# Fitting a nanobody to an acyl carrier protein

An acidic protein surface poses a particular chemical problem. Its carboxylates are comfortable in water, so a binder that covers them must offer something in exchange, while also matching the shape of any hydrocarbon exposed between them. The target here, an acyl carrier protein from Bacteroidales, presented such a site: a short nonpolar stretch of helix bordered by glutamates and aspartates. The binder was a 115-residue nanobody (VHH). All structures and outcomes below came from computational prediction, and real binding may differ.

Target sequence, possibly a single domain of the protein: IFTMEINEFIEKFAEVVEVEDASALNADTKFRDLDEWSSLAGLSVITMFDEDFNVELTVAEFRQAVTVGDLYNMLEK

Starting nanobody: EVQLVESGGGLVQAGESLRLSCAASGSTSSIKLSGWYRQPPGKQREGVAAINKSGLIAYAESVKGRFAISKANAKNTVYLQMNSLRPEDTAVYYCKVWARFPDYWGQGTQVTVSS

Here is the predicted structure of the unmutated complex.
């Protein structure tokens, strides 16, 4: 069983999305409101799930997530 | 380690097309995602298009319908077909690959679109 702390996930998310100041992120952050957010960021997140966590996150499932915490919870799907 | 070699840039007139190529070598099996960024004169670098191993694609809104990203896995090469070019597409275009650790960038190729 692979287990990751939420703060570790937030750091990886920030790297993937290329967030300038990761210390401003938390589980309640609505990631589509980030200035850095783009369609490329969305693809980067889906790719991170598949390649780094072996979780296939469909576009429909990704669309359901609103916050960084929502994404974190999807590691367990 | 991954090495990237970009080609295909140049000077064209508005409305014309260019195709950029990015050939990857080295530890190419580590590449998760490949794409293109651009840096217009005096502006911050911005994402243009990306494609992952399963063929999912994303584009910046400003280039949708005009640009097409594709890849040739046998050649470890990613392409950016740029159609209906506009002066605002003028920028240095960078190939980027997202590998497991770290990400890699090409040297950049200049695209200049005159009116």
């Amino acid at each position: 069983i692979f287990t990751m702390e939420i703060n570790e996930f937030i750091e990886k998310f920030a790297e993937v999305v290329e967030v300038e100041d990761a210390s401003a992120l938390n589980a309640d952050t609505k990631f589509r409101d980030l200035d850095e957010w783009s369609s490329l960021a969305g693809l980067s997140v889906i790719t991170m799930f598949d390649e780094d966590f072996n979780v296939e996150l469909t576009v429909a499932e990704f669309r359901q997530a609103v916050t960084v915490g929502d994404l974190y919870n999807m590691l367990e799907k | 380690e991954v090495q990237l070699v970009e080609s295909g840039g140049g000077l064209v007139q508005a409305g014309e097309s260019l195709r950029l190529s990015c050939a990857a070598s080295g530890s190419t099996s580590s590449i998760k995602l490949s794409g293109w960024y651009r840096q217009p004169p005096g502006k911050q670098r911005e994402g243009v298009a990306a494609i992952n191993k399963s063929g999912l694609i994303a584009y910046a809104e400003s280039v949708k319908g005009r640009f097409a990203i594709s890849k040739a896995n046998a050649k470890n090469t990613v392409y950016l077909q740029m159609n209906s070019l506009r002066p605002e597409d003028t920028a240095v275009y960078y190939c980027k690959v997202w590998a497991r650790f770290p990400d890699y960038w090409g040297q950049g190729t200049q695209v200049t679109v005159s009116s």

Residues are numbered sequentially along each chain, not by an antibody scheme. In the starting model, binder L33, Y37, A50, L56 and A58 gathered around target L40 and L43, while binder K32, K53, K96 and R100 paired with nearby acids. Each variant carried one swap and was compared with the reference, the best design up to that point.

## K32E in CDR1

The first swap reversed the charge of binder K32, which lay against target E51 and formed a salt bridge with target D52. Predicted affinity fell sharply. The glutamate still touched E51, but it brought a negative charge close to both acids, and binder K53 lost its own salt bridge to E51. Repulsion had probably replaced attraction and disturbed the neighboring pair as well.

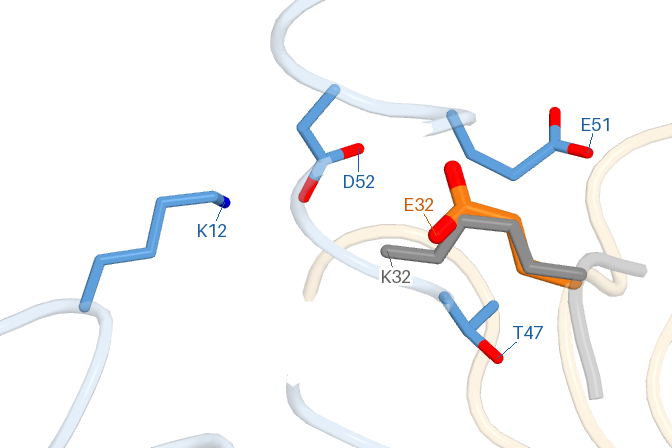
The K32E swap near target K12, T47, E51 and D52, with the old side chain in gray, the new one in orange and target residues in blue. In every panel, a dashed line is a polar contact in that particular model; only those that persist from model to model count as bonds in the text.

## I57V in CDR2

Binder I57 only grazed target L43, and valine shortened it by one carbon. Predicted affinity was essentially unchanged, so the reference kept isoleucine. Valine made the same glancing contact, suggesting that the extra carbon contributed little.

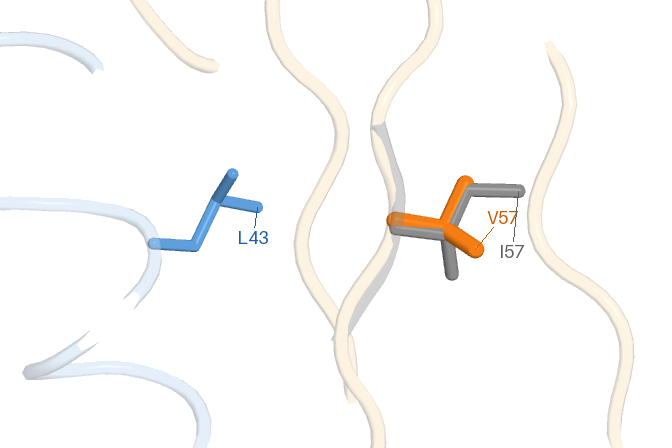
The I57V swap beside target L43.

## N52K in CDR2

Binder N52 rested against target T47 and hydrogen-bonded to it. Replacing it with lysine was predicted to destabilize the complex severely. The variant could not be placed on the target with confidence, so its contacts were unknown. A long, charged side chain may have been a poor substitute for a compact amide, even on an acidic target.

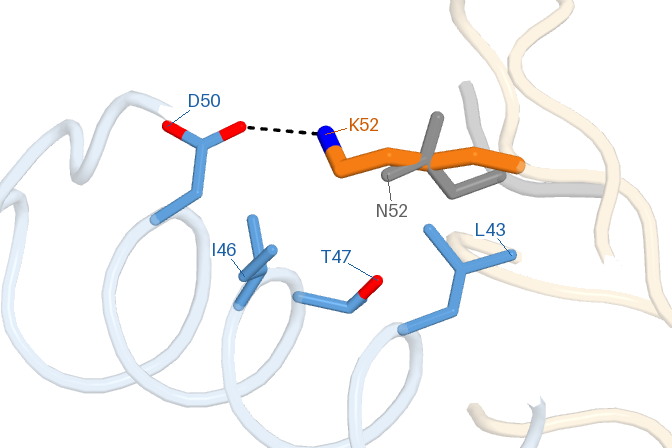
The N52K swap with target L43, I46, T47 and D50.

## K32Y in CDR1

Tyrosine was next tried in place of binder K32, the lysine that touched target E51 and paired with target D52. The result was a large decrease in predicted affinity. The ring lay against target T47 and E51, but the bridge to D52 was gone, as was the one from binder K53 to E51. Since a neutral residue and an acidic one had both fared badly, repulsion alone could not be the explanation. The lysine itself seemed to matter, probably through its charge.

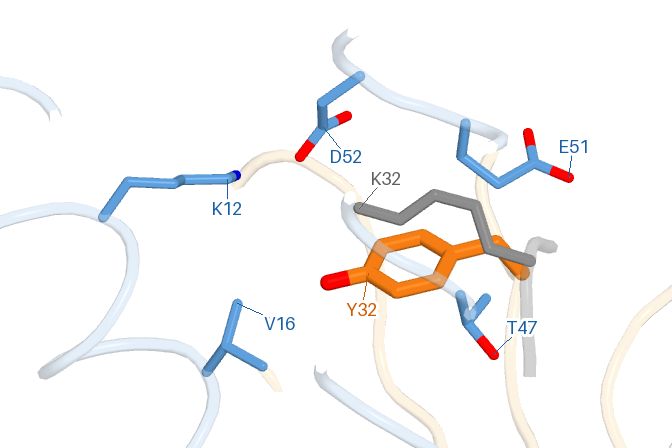
The K32Y swap among target K12, V16, T47, E51 and D52.

## K53R in CDR2

Binder K53 lay along target E51 and formed a salt bridge with it. With arginine in its place, predicted affinity rose, and this variant became the reference. R53 made the same kinds of contact with the same glutamate, so no new partner accounted for the gain. One possibility is that the flat guanidinium group, which can donate hydrogen bonds to both oxygens of a carboxylate, made a better version of the existing pair.

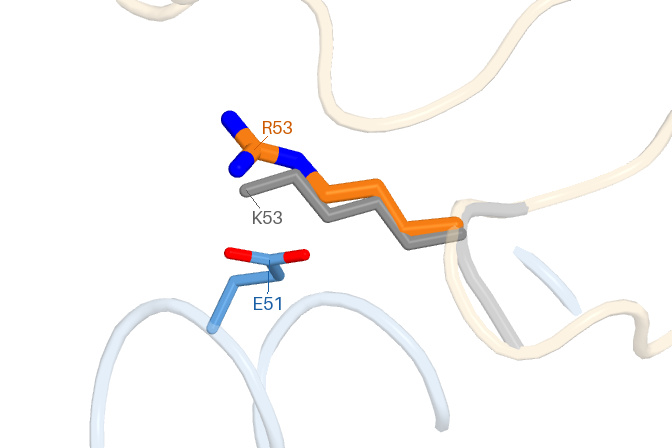
The K53R swap beside target E51.

## K96I in CDR3

On another side of the site, binder K96 formed a salt bridge with E18 in a target loop. Swapping it for isoleucine made predicted affinity fall steeply. I96 had no consistent contact with the target, and framework residue Y37 of the binder lost touch with target L40. The lysine may have acted as a tether that also helped to seat the nonpolar surfaces.

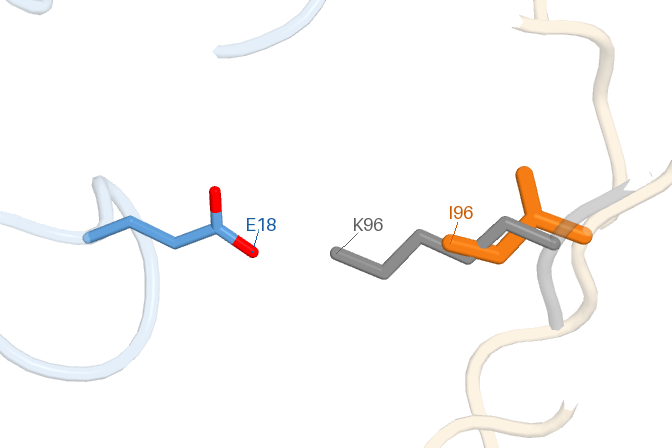
The K96I swap near target E18.

## L33V in CDR1

Binder L33 nestled against L43 and S44 on the target helix. Valine, also nonpolar but shorter and branched nearer the backbone, was predicted to destabilize the complex greatly. It touched target T47 instead of either original partner. Binder N52 gained contact with target L43, and binder W98 with target V16, without making up the loss. Valine apparently lacked the reach to fill the space that leucine had occupied.

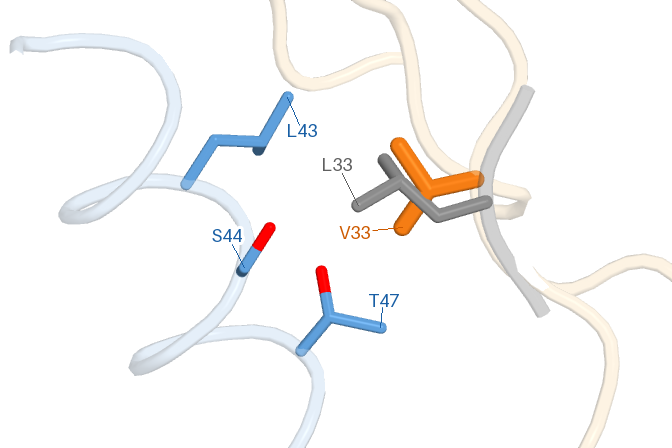
The L33V swap with target L43, S44 and T47.

## N52F in CDR2

This variant put phenylalanine in place of binder N52, the hydrogen-bonding partner of target T47. Predicted affinity decreased drastically. As with lysine, the model found no reliable binding arrangement, which left the cause uncertain. Both replacements were larger than asparagine and lacked its amide, so crowding, loss of the hydrogen bond or both could have been responsible.

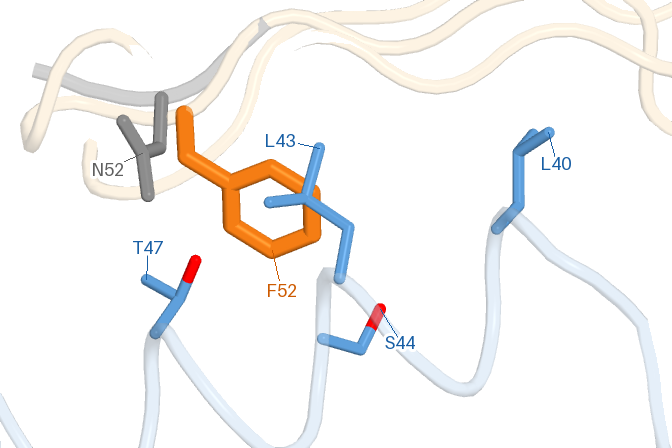
The N52F variant laid onto the earlier design's pose, with target L40, L43, S44 and T47.

## A58L in CDR2

The methyl group of binder A58 sat against target S39, L40 and L43. Enlarging it to leucine brought a steep fall in predicted affinity. L58 still met both target leucines but no longer touched S39, and the backbone hydrogen bond from binder Y59 to S39 disappeared. Binder K64 also came near the like charge of target R63. The added bulk probably wedged apart surfaces that had fitted closely.

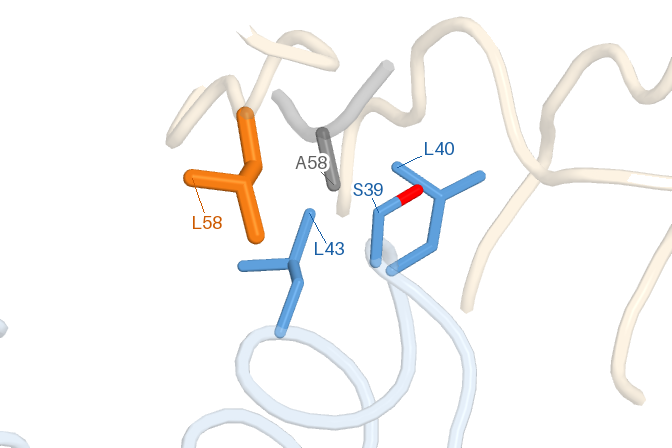
The A58L swap against target S39, L40 and L43.

## D103N in CDR3

Binder D103 lay close to target E18, placing two negative charges together. Asparagine removed the binder's charge while preserving its shape. Predicted affinity hardly moved, and the swap was not carried forward. N103 only brushed E18. The original repulsion may have been mild, perhaps screened by water or offset by binder K96.

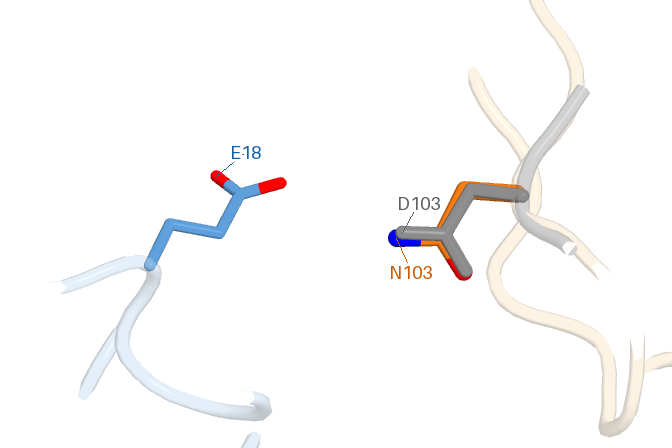
The D103N swap near target E18.

## G55D in CDR2

Binder G55 had no persistent contact with the target. Changing it to aspartate left predicted affinity about level, and the reference retained glycine. The aspartate also stayed clear of the target, which likely explains why an added negative charge was tolerated here.

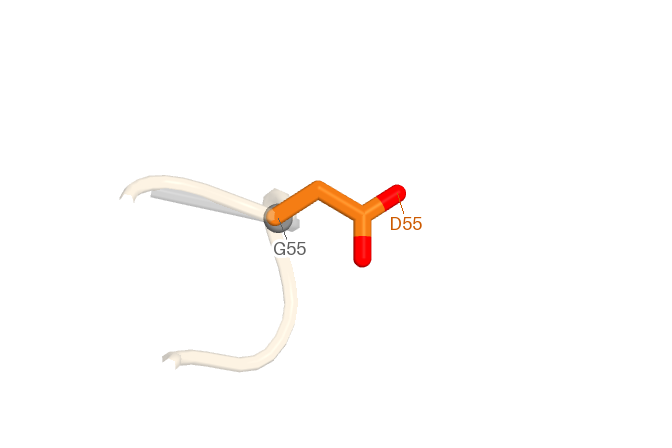
The G55D swap, with no target residue close enough to be drawn.

## L33M in CDR1

Methionine was tried in place of binder L33, which contacted target L43 and S44. The complex was predicted to be about as stable as before, so leucine remained. M33 kept both contacts, although binder L56 lost its contact with L43. Being flexible and similar to leucine in volume, methionine could presumably fill much the same space.

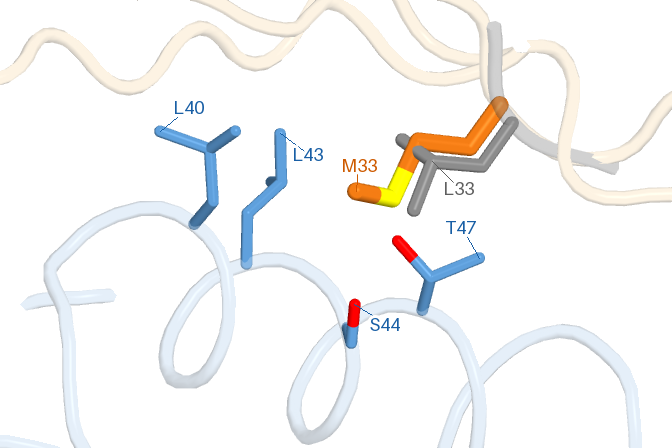
The L33M swap with target L40, L43, S44 and T47.

## L33F in CDR1

The next swap offered an aromatic ring where binder L33 met target L43 and S44. Predicted affinity fell by a wide margin. Phenylalanine retained the contact with S44 but lost L43. Together with valine and methionine, it suggested that nonpolar character was not enough: the side chains that fared well here were aliphatic or flexible, of medium size, and able to reach L43.

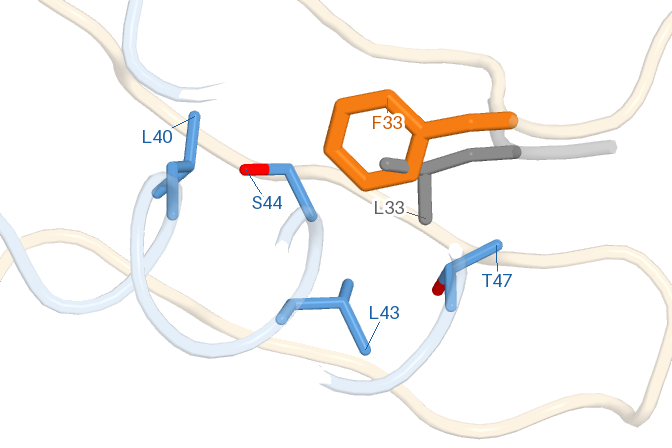
The L33F swap with target L40, L43, S44 and T47.

## K96Y in CDR3

Binder K96, the salt-bridge partner of target E18, was changed to tyrosine. Predicted affinity decreased, though less than it had with isoleucine. Y96 made only slight contact with E18, while binder L33 lost target S44 and binder Y37 lost target L40. New contacts from binder W98 to target T47 and M48, and from binder N52 to target L43, may have softened the loss. Both uncharged replacements had removed the bridge and the Y37 contact, supporting the idea of K96 as a tether.

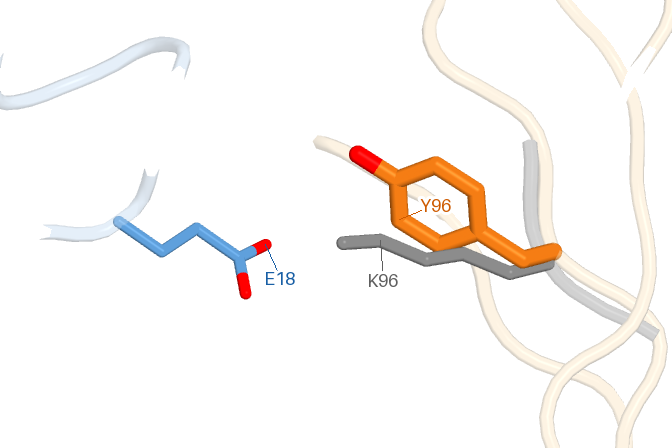
The K96Y swap near target E18.

## R100N in CDR3

In the reference, binder R100 formed a salt bridge with target D52. Substituting asparagine produced no appreciable change in predicted affinity, and arginine stayed. N100 made no lasting contact with the target, so the bridge appeared dispensable. An exposed ion pair can repay little more than the cost of shedding water, and that may have been the case here.

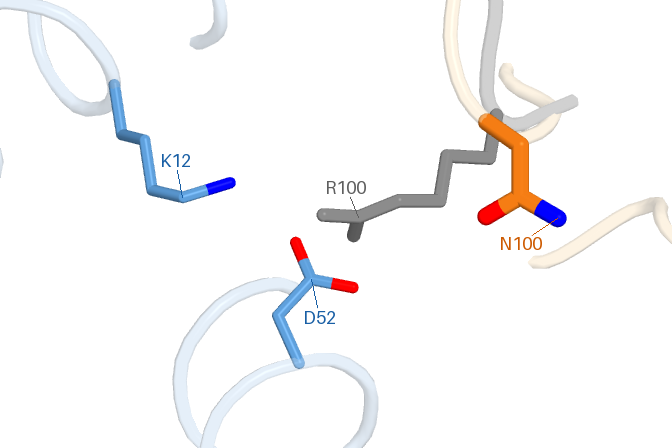
The R100N swap with target K12 and D52.

## R53P in CDR2

Proline replaced binder R53, which ran along target E51 and paired with its charge. The swap was predicted to destabilize the complex. P53 only skimmed target T47 and E51. Binder K32 moved its salt bridge from target D52 to E51, and binder N52 gained contact with target L43. The rearrangement apparently did not replace what arginine had provided, and proline's rigid backbone may also have strained the loop.

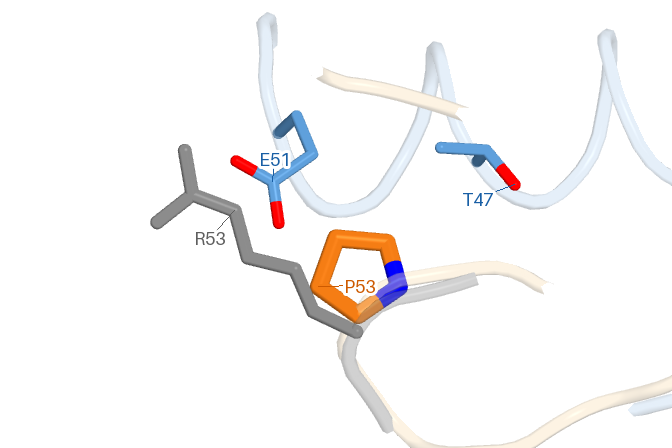
The R53P swap with target T47 and E51.

## S54R in CDR2

Binder S54 made no regular contact with the target. When it became arginine, predicted affinity increased, and this variant, which also carried K53R, became the reference. R54 formed salt bridges with target D50 and E56, lay against E56 and hydrogen-bonded to the backbone of target L57. Binder N52 also gained contact with target L43. Arginine's length and multiple hydrogen-bond donors probably let it engage an acidic patch, at the end of the helix and in the following loop, that serine could not reach.

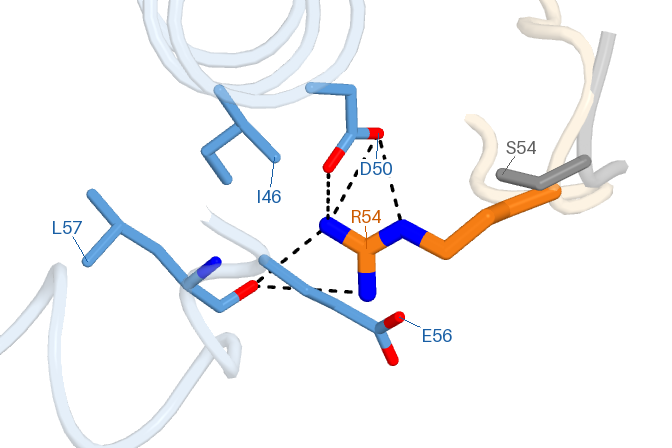
The S54R swap with target I46, D50, E56 and L57.

## R54E in CDR2

Glutamate was then substituted for binder R54, which bridged target D50 and E56 and bonded to the backbone of target L57. Predicted affinity fell heavily. All of those interactions vanished, E54 sat near the like charge of D50, and binder N52 lost its contact with target L43. A long side chain was evidently insufficient, and positive charge seemed to be what suited this patch. The contrast with G55D, one residue away, suggested that the cost of an acid depended on what it faced.

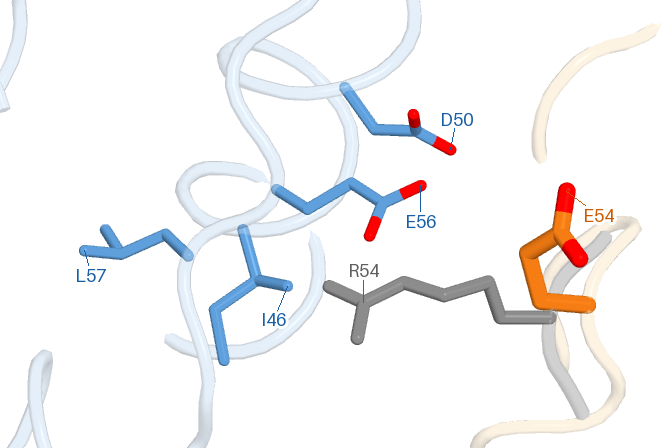
The R54E swap with target I46, D50, E56 and L57.

## A58V in CDR2

Binder A58, tucked against target S39, L40 and L43, was enlarged to valine. Predicted affinity decreased, although the loss was smaller than with leucine. V58 likewise kept the target leucines and lost S39. The penalty had grown with the size of the side chain, consistent with a space that comfortably held little more than a methyl group.

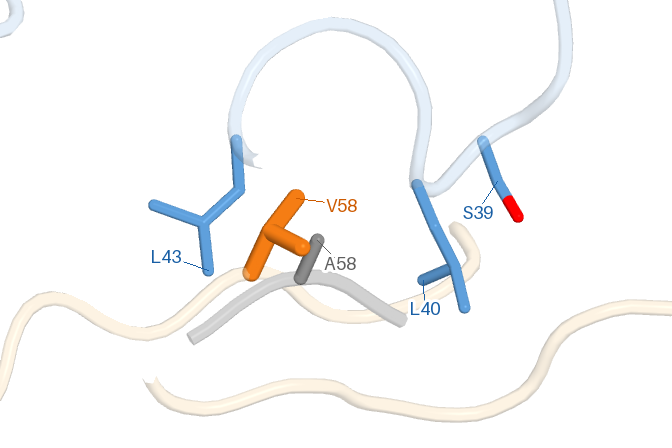
The A58V swap against target S39, L40 and L43.

## The resulting design

The best design overall carried K53R and S54R. Its predicted affinity was higher than that of the starting nanobody, and its interface was modelled with confidence.

Final nanobody: EVQLVESGGGLVQAGESLRLSCAASGSTSSIKLSGWYRQPPGKQREGVAAINRRGLIAYAESVKGRFAISKANAKNTVYLQMNSLRPEDTAVYYCKVWARFPDYWGQGTQVTVSS

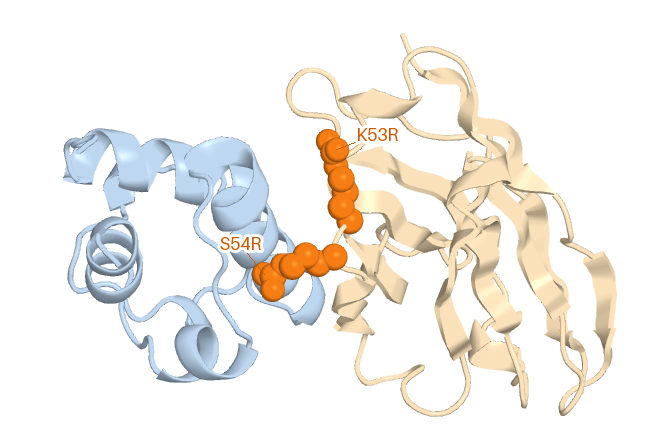
The whole final complex, with the target in pale blue, the binder in pale orange and the side chains that differ from the start as orange spheres.

## What this target wants from a binder

At the center of the site, the predictions favored a close fit to target L40 and L43. That meant leucine or methionine at binder position 33, alanine at 58, and asparagine at 52 to hydrogen-bond with target T47. Binder Y37, A50 and L56 completed this surface, but were not varied.

Around the center, the predictions favored well-placed positive side chains: arginine at binder position 53 for target E51, arginine at 54 for target D50 and E56, and lysine at 96 for target E18. Lysine was also preferred at binder position 32, although in the final model it lay against target E51 without its earlier bridge to D52. Binder positions 55, 57, 100 and 103 were indifferent to the swaps tried.

The changes to avoid, according to the predictions, were acids at binder positions 32 and 54, loss of the positive side chain at 32, 53 or 96, larger residues at 52 or 58, and a short or aromatic residue at 33.